The binder covers a mostly helical, glutamate-rich surface on an archaeal DUF2769 domain-containing protein. Leucine and methionine side chains lie among the acids, so the surface offers both nonpolar patches and hydrogen-bond partners. All structures and binding effects described here are computed predictions, not laboratory measurements.

Target sequence: MDAFEKLQSELNALSEEERRNEIASMKGECICPDCPTYTQCASENDERLYCFLGKSPECIQSEQGCICPDCPVADKAGLTNIYFCTAGSEKAMRQEK

Starting nanobody (VHH): AVQLQASGGGFVQPGGSLRLSCAASGFLFHIWAMGWFRQAPGKEREFVSYISRDGSSTYYADSVKGRFTISRDNSKNTVYLQMNSLRAEDTATYYCAHYGVTYDPTAASNYNYWGQGTQVTVSS

Modelled complex:
């Protein structure tokens, strides 16, 4: 069990309210708004934390570089993928393998 | 619900020592940095100390460097502040706080959750 699997287990053990609060705190650390792939559309819709919340519904259509390896959220959550904004959450990508 | 319960305050003579504890619950303590702030009556809350989530990085306000030591025990969801060589100007309510952004750790606005605090009084 890797760091991401442990974190997922811990998140699932929290109450719904506590889990929601934890996600909100991670949004505060999210650096997606500084990413070259991030768009004004995404900014106007306050999209972020794609690694947990899933891919952009329509605002991000192409990959222009990825800074997720430098993200504090990626580090603390043990994320192993990139381009969550176009490809989906870490959990979703793991399930496709 | 998030709870940060600070304890260990009290009355102490100048030159004395106290150890503050802050017990955390309602969030995943081990993935977040923590801070201590203090506030004297009629003054603004001021930064005291910061510790990274794994304890590898610490910062101190200039006024407490060399006298205070921040530490944490992630197995107990607790952060500590060892205060030595206490002075009258250290008299304040001490608050522990959950750090939630990647910027200036000395700015109180960058902390998401706050405890109720514990009173430290340094007087002869």
């Amino acid at each position: 069990m890797d760091a991401f699997e442990k974190l997922q287990s811990e998140l699932n053990a929290l109450s719904e309210e506590e889990r929601r609060n934890e996600i909100a705190s991670m949004k505060g650390e999210c650096i997606c708004p500084d990413c070259p792939t991030y768009t004004q559309c995404a900014s106007e819709n306050d999209e972020r934390l794609y690694c947990f919340l899933g891919k952009s519904p329509e605002c991000i259509q192409s990959e222009q570089g990825c800074i997720c390896p430098d993200c504090p959220v990626a580090d603390k959550a043990g994320l192993t993928n990139i381009y969550f904004c176009t490809a989906g959450s870490e959990k979703a990508m793991r399930q496709e393998k | 619900a998030v709870q940060l319960q600070a304890s260990g305050g009290g009355f102490v003579q100048p030159g004395g020592s106290l150890r503050l504890s802050c017990a955390a619950s309602g969030f995943l303590f081990h993935i977040w940095a923590m801070g201590w702030f203090r506030q004297a009556p009629g003054k603004e809350r001021e930064f005291v100390s910061y510790i990274s989530r794994d304890g590898s990085s610490t910062y101190y306000a200039d006024s407490v460097k060399g006298r205070f030591t921040i530490s944490r025990d992630n197995s107990k969801n607790t952060v500590y502040l060892q205060m030595n060589s206490l002075r009258a100007e250290d008299t304040a309510t001490y608050y522990c706080a959950h750090y939630g952004v990647t910027y200036d750790p000395t700015a109180a606005s960058n902390y998401n959750y706050w405890g109720q605090g514990t009173q430290v009084t340094v007087s002869s």

Numbering runs sequentially along each chain, not by an antibody scheme. In the starting binder's CDR1 loop, Leu28 rests against target Glu10, Leu11, Leu14 and Glu22, while His30 hydrogen-bonds to target Glu10. Binder Ile31 meets target Lys76, and Trp32 covers target Ser25, Met26 and Glu29. CDR2 supplies a salt bridge, and CDR3 reaches target Ser25, Glu29 and Pro72. Every substitution is in the binder, and each candidate is built on the current lead and compared with it.

The first candidate, Val101Gly, is predicted to be beneficial and becomes the current lead. Both residues only graze target Gly28 and Glu29, but their CDR3 neighbours gain hydrogen bonds: Gly100 pairs backbone to backbone with target Glu29, and Tyr103 reaches target Asp34. Glycine may let the loop settle more favorably.

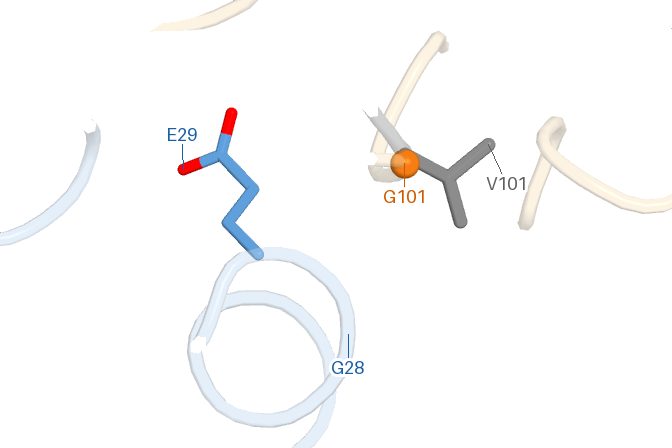
Val101Gly beside target Gly28 and Glu29, with the old side chain gray, the new residue orange and target residues blue. Each close-up shows one of several predicted models, with close polar atoms joined by dashes; the text goes by what most predictions agree on, which may be fewer bonds.

With Leu28Asp, predicted affinity decreases sharply. Leucine lies against target Leu11 and Leu14, flanked by Glu10 and Glu22, whereas the variant has no reliably modelled binding position. Aspartate probably sacrifices nonpolar contact while bringing a negative charge close to two others.

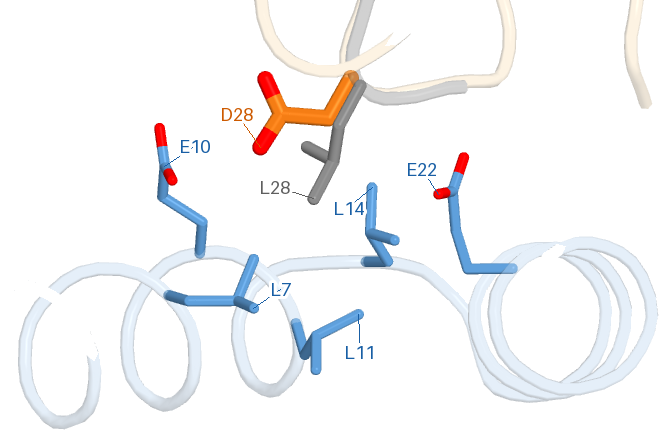
Leu28Asp laid onto the earlier pose, with target Leu7, Glu10, Leu11, Leu14 and Glu22.

Gly26Lys + Tyr113Lys is expected to be a much weaker binder. In the lead, Gly26 brushes target Glu18 and Tyr113 brushes target Asn21 and Ser25; the variant cannot be placed with confidence. Such light contacts do not explain the loss, but an acidic surface evidently need not reward added lysines.

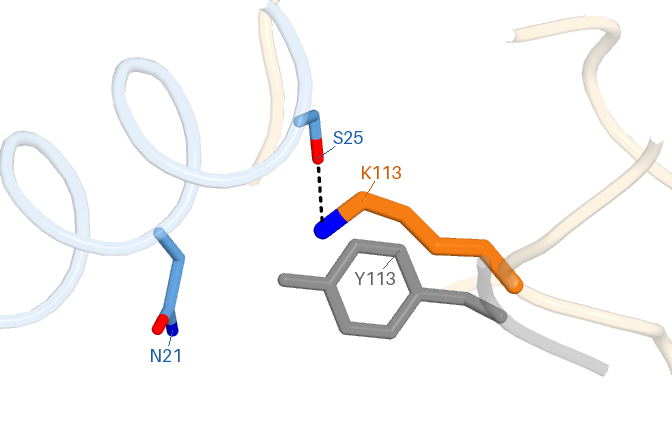
Tyr113Lys near target Asn21 and Ser25.

Predicted affinity increases with Arg53Leu + Gly100Ser, and both substitutions are carried forward. Leu53 gives up arginine's salt bridge to target Asp75 and its contact with Lys76. Ser100 trades the backbone bond with target Glu29 for contact with Ser25 and a hydrogen bond to its backbone. Neither change can be credited alone, though the salt bridge appears dispensable here.

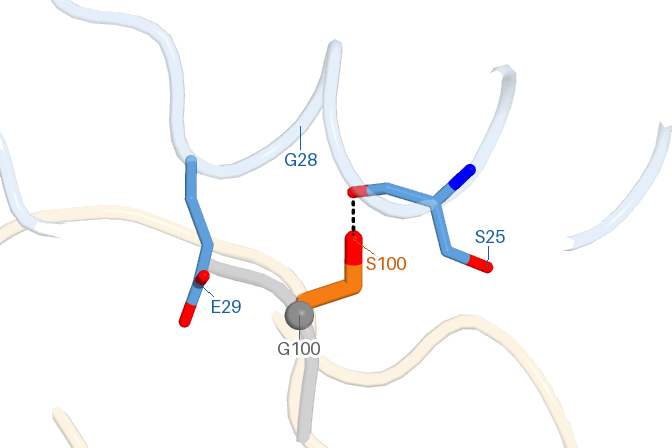
Gly100Ser with target Ser25, Gly28 and Glu29.

Phe27Leu is predicted to be strongly deleterious. This CDR1 phenylalanine only skims target Glu22, yet the leucine variant yields no dependable complex. Direct contact does not account for this; the ring may instead support the loop that presents its neighbour, Leu28.

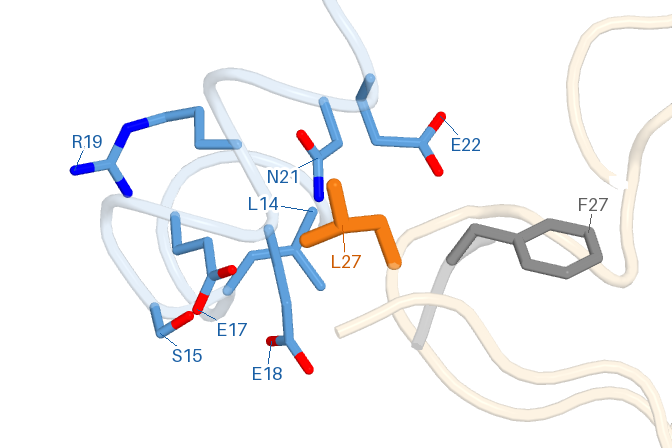
Phe27Leu laid onto the earlier pose, near target Leu14, Glu18, Asn21 and Glu22.

For Ile31Val + Tyr103Lys, predicted affinity decreases greatly. Val31 keeps isoleucine's backbone bond and side-chain contact with target Lys76, while Lys103 loses tyrosine's hydrogen bond to target Asp34 and finds no lasting partner despite its opposite charge. Binder His30 and Trp32 gain contact with target Glu10 and Glu22, respectively. Losing the tyrosine is a plausible cause, although the pair does not isolate it.

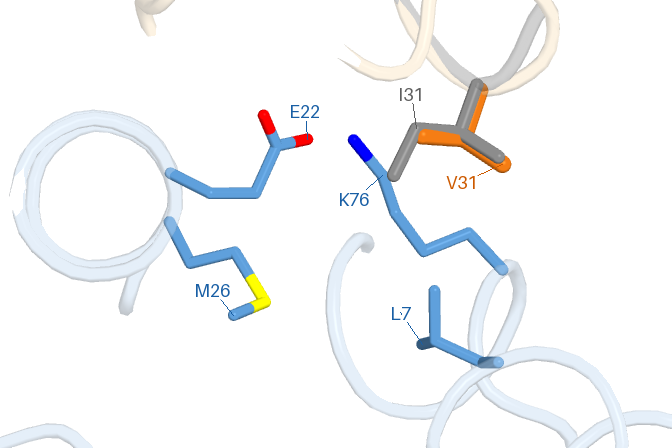
Ile31Val among target Leu7, Glu22, Met26 and Lys76.

Trp32Tyr + Ser100Gly is expected to give a far weaker binder. Tyr32 still hydrogen-bonds to target Glu22 and lies against Ser25 and Glu29, but the smaller ring no longer reaches Met26. Gly100 exchanges the bond to target Ser25 for the earlier one to Glu29. The missing methionine contact may matter, though either substitution could contribute.

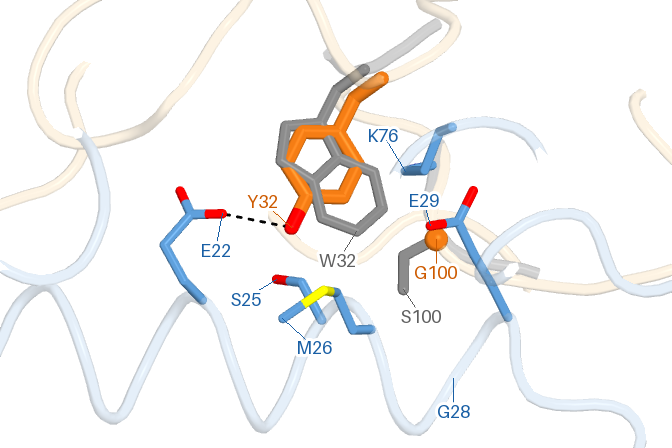
Trp32Tyr + Ser100Gly with target Glu22, Ser25, Met26 and Glu29.

The pair Gly26Thr + Ser100Phe is predicted to be highly deleterious. The lead's Gly26 sits lightly by target Glu18 and its Ser100 bonds to target Ser25, but the variant's placement is too uncertain to assign contacts. Phenylalanine may crowd the target helix, and threonine may restrict a backbone that needs glycine's freedom.

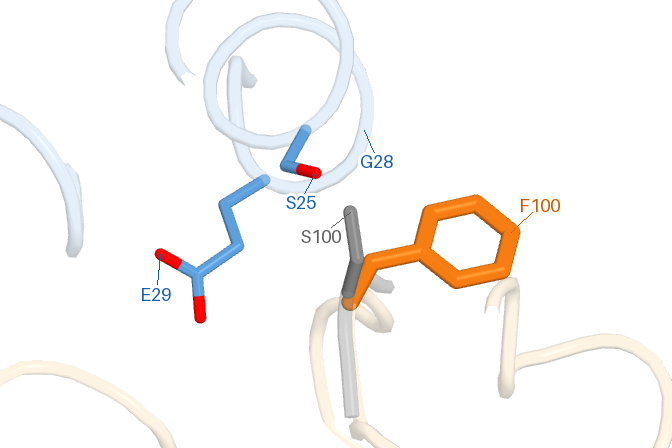
Ser100Phe laid onto the earlier pose, beside target Ser25, Gly28 and Glu29.

Predicted affinity decreases steeply with Trp32Ile + Gly101Gln, and no trustworthy complex emerges. Isoleucine lacks both the ring that covers target Ser25, Met26 and Glu29 and the side-chain donor that bonds to Glu22. Glutamine adds bulk near target Gly28 and Glu29, where removing valine was favorable. Both changes could be costly.

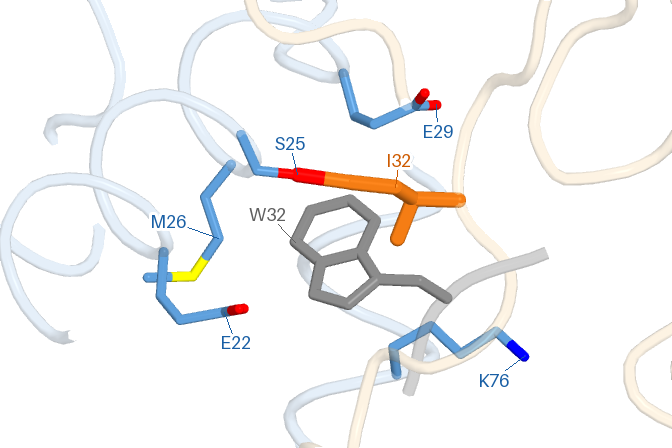
Trp32Ile with target Glu22, Ser25, Met26, Glu29 and Lys76.

Tyr99Gly + Gly101Ser is expected to be a weaker binder. Position 99 loses its faint contact with target Glu29, which Ser101 still grazes. The neighbours shift: binder Ser100 moves from target Ser25 to Glu29, and binder Thr102 from target Glu29 to Pro72. This suggests that residues with little direct contact help to position CDR3.

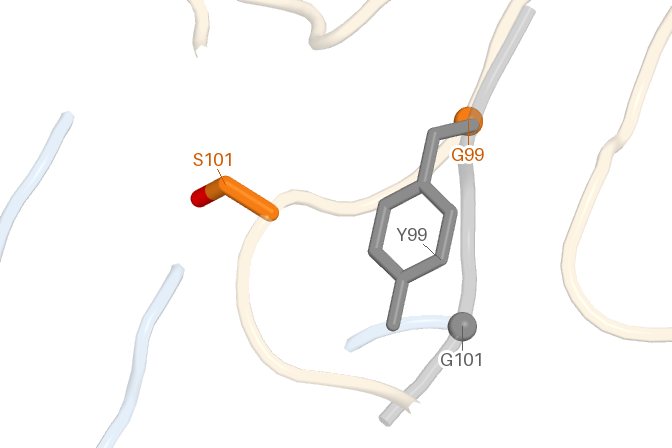
Tyr99Gly + Gly101Ser, with the old binder laid onto the new pose.

Ile31Arg is predicted to be deleterious. Arginine keeps the backbone bond to target Lys76, adds a bond to that residue's backbone and reaches target Leu7. However, isoleucine's close fit against Lys76 disappears, as does the bond from binder Ser100 to target Ser25. The new contacts apparently fail to repay those losses.

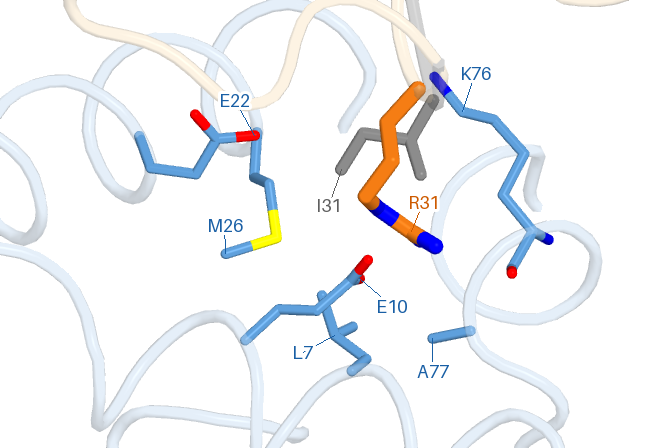
Ile31Arg among target Leu7, Glu10, Met26, Lys76 and Ala77.

Ser100Gly + Thr102Pro is expected to be a stronger binder and takes over as the current lead. Pro102 keeps threonine's contact with target Glu29 and adds target Ile31, while binder His30 settles against target Glu10. Gly100 only skims target Gly28 and Glu29, and binder positions 100 and 112 both lose hydrogen bonds to target Ser25. Proline may supply nonpolar contact and a stiffer loop, but its effect cannot be separated from glycine's.

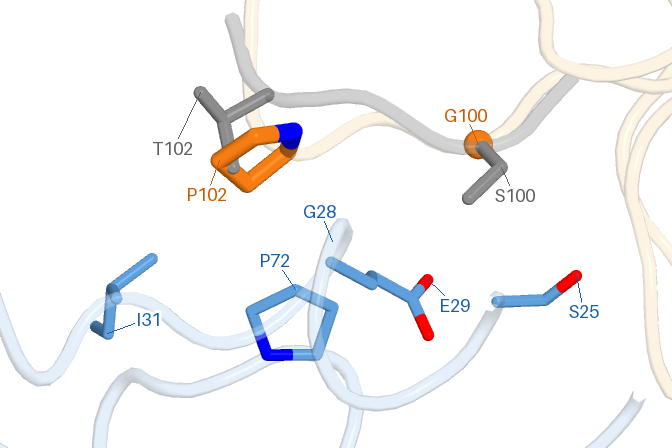
Ser100Gly + Thr102Pro with target Ser25, Gly28, Glu29, Ile31 and Pro72.

With Ile31Met + Trp32Tyr, predicted affinity decreases. Met31 retains the contacts with target Lys76 and adds Leu7, and binder Leu53 now touches Lys76 too. Tyr32 again misses target Met26, while binder Tyr103 slips off target Ile31. Both Tyr32 candidates thus lose the same methionine contact, which suggests a preference for tryptophan without isolating it.

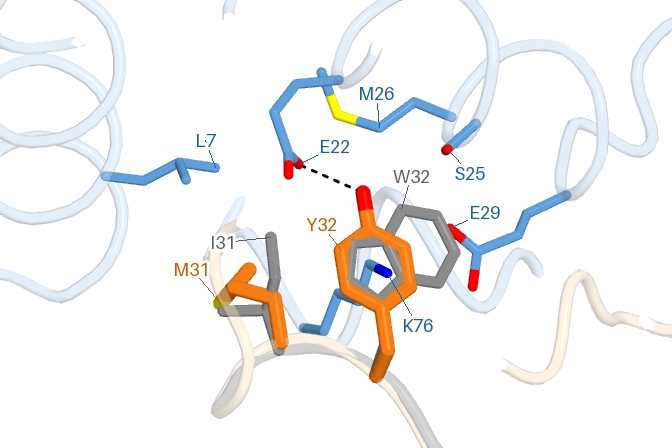
Ile31Met + Trp32Tyr with target Leu7, Glu22, Met26, Glu29 and Lys76.

Pro102Ala + Tyr103Gly is predicted to be deleterious. In the lead, proline rests on target Glu29 and Ile31, and tyrosine lies against target Ile31 and Asp34, hydrogen-bonding to the latter. Alanine merely brushes target Gly28, and glycine makes no persistent contact. Trimming both side chains probably removes much of CDR3's grip.

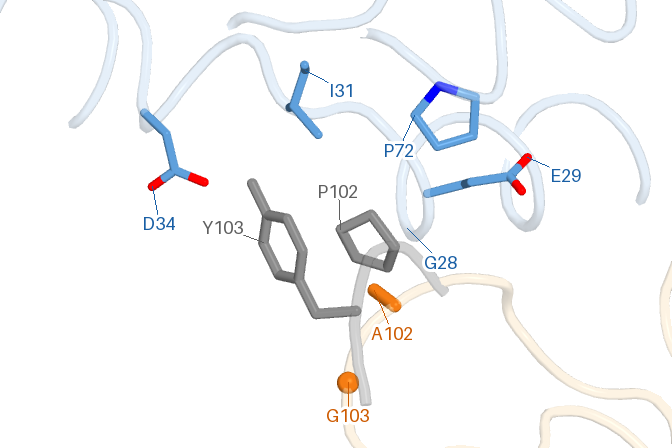
Pro102Ala + Tyr103Gly with target Gly28, Glu29, Ile31, Asp34 and Pro72.

A much weaker binder is expected from Leu28His + Tyr103Trp. Its docking is uncertain, so only the old contacts can guide interpretation. Histidine puts a polar ring where leucine meets target Leu11 and Leu14, and tryptophan replaces the hydroxyl-bearing ring at target Ile31 and Asp34 with a bulkier one. Either could spoil the fit.

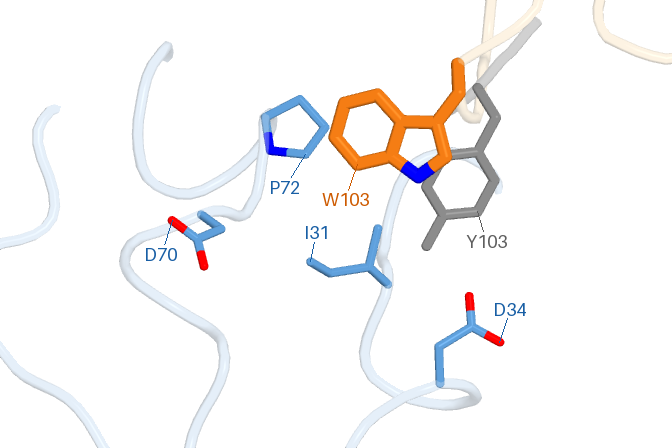
Tyr103Trp laid onto the earlier pose, near target Ile31, Asp34, Asp70 and Pro72.

Ile31Thr + Pro102Arg brings a large decrease in predicted affinity. Thr31 keeps the backbone bond to target Lys76 but loses the side-chain contact. Arg102 still meets target Glu29 and Ile31 and bonds to the backbone of Cys30, yet it approaches target Arg48, which may repel it. Binder Asn112 regains its bond to target Ser25, while Tyr103 loses contact with target Ile31. Extra hydrogen bonds seem not to compensate.

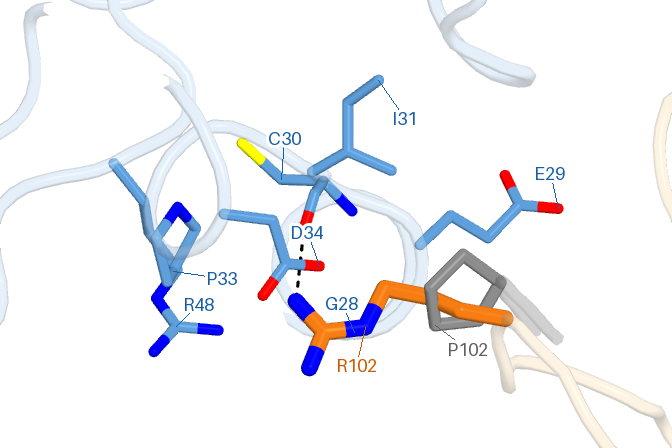
Pro102Arg with target Glu29, Cys30, Ile31 and Arg48.

Gly100Val is predicted to be deleterious. Where glycine hardly meets target Gly28 and Glu29, valine presses against Ser25 and forms a backbone bond with Glu29. These gains do not explain the outcome. A branched side chain may strain the loop in a way that glycine and serine avoid.

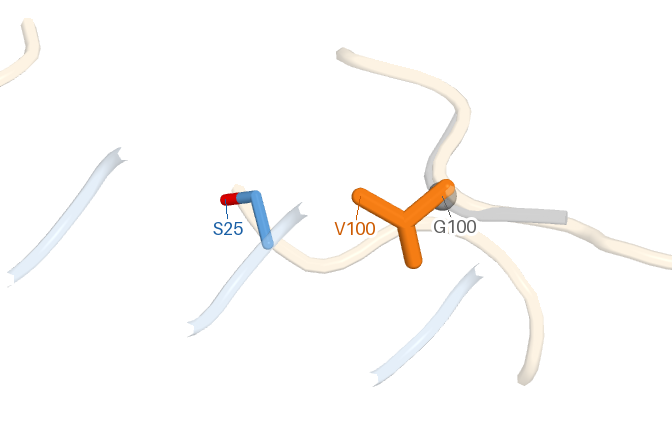
Gly100Val beside target Ser25.

The best design overall is the Ser100Gly + Thr102Pro candidate, which has a confidently modelled interface and is expected to be a much stronger binder than the start. Because position 100 returns to glycine, its net change is Arg53Leu + Val101Gly + Thr102Pro.

Final sequence: AVQLQASGGGFVQPGGSLRLSCAASGFLFHIWAMGWFRQAPGKEREFVSYISLDGSSTYYADSVKGRFTISRDNSKNTVYLQMNSLRAEDTATYYCAHYGGPYDPTAASNYNYWGQGTQVTVSS

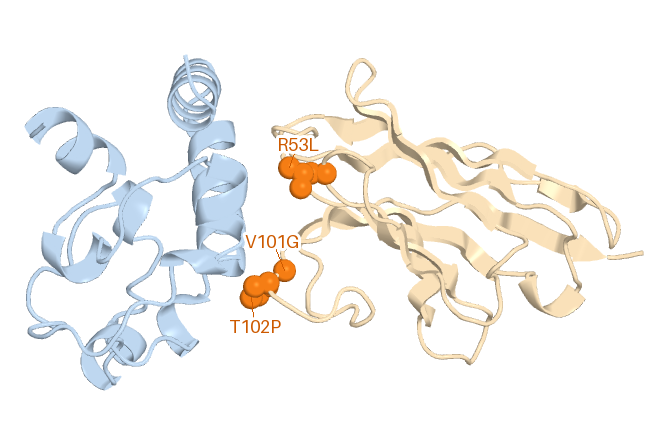
The whole final complex, with the target pale blue, the binder pale orange and side chains that differ from the start as orange spheres.

The predictions favor an interface carried by CDR1 and CDR3. In CDR1, that means a nonpolar Leu28 against target Leu11 and Leu14, His30 bonding to target Glu10, and an aliphatic Ile31 along target Lys76. Trp32 provides a ring large enough to reach target Met26 while bonding to Glu22. Binder Phe27 is preferred to leucine despite its slight contact.

In CDR3, the predictions favor small residues at positions 100 and 101, with glycine at both in the best design. These lead into Pro102 against target Glu29 and Ile31, and Tyr103 against target Ile31 and Asp34. The preferences at binder positions 32, 102 and 103 rest on paired substitutions and are therefore less certain.

The changes to avoid are charged or polar side chains at binder position 28, bulk at 100 and 101, and lysine or arginine added simply because the target is acidic. On this surface, the predictions reward close nonpolar fit and, apparently, a suitable loop shape more consistently than extra charges or hydrogen bonds.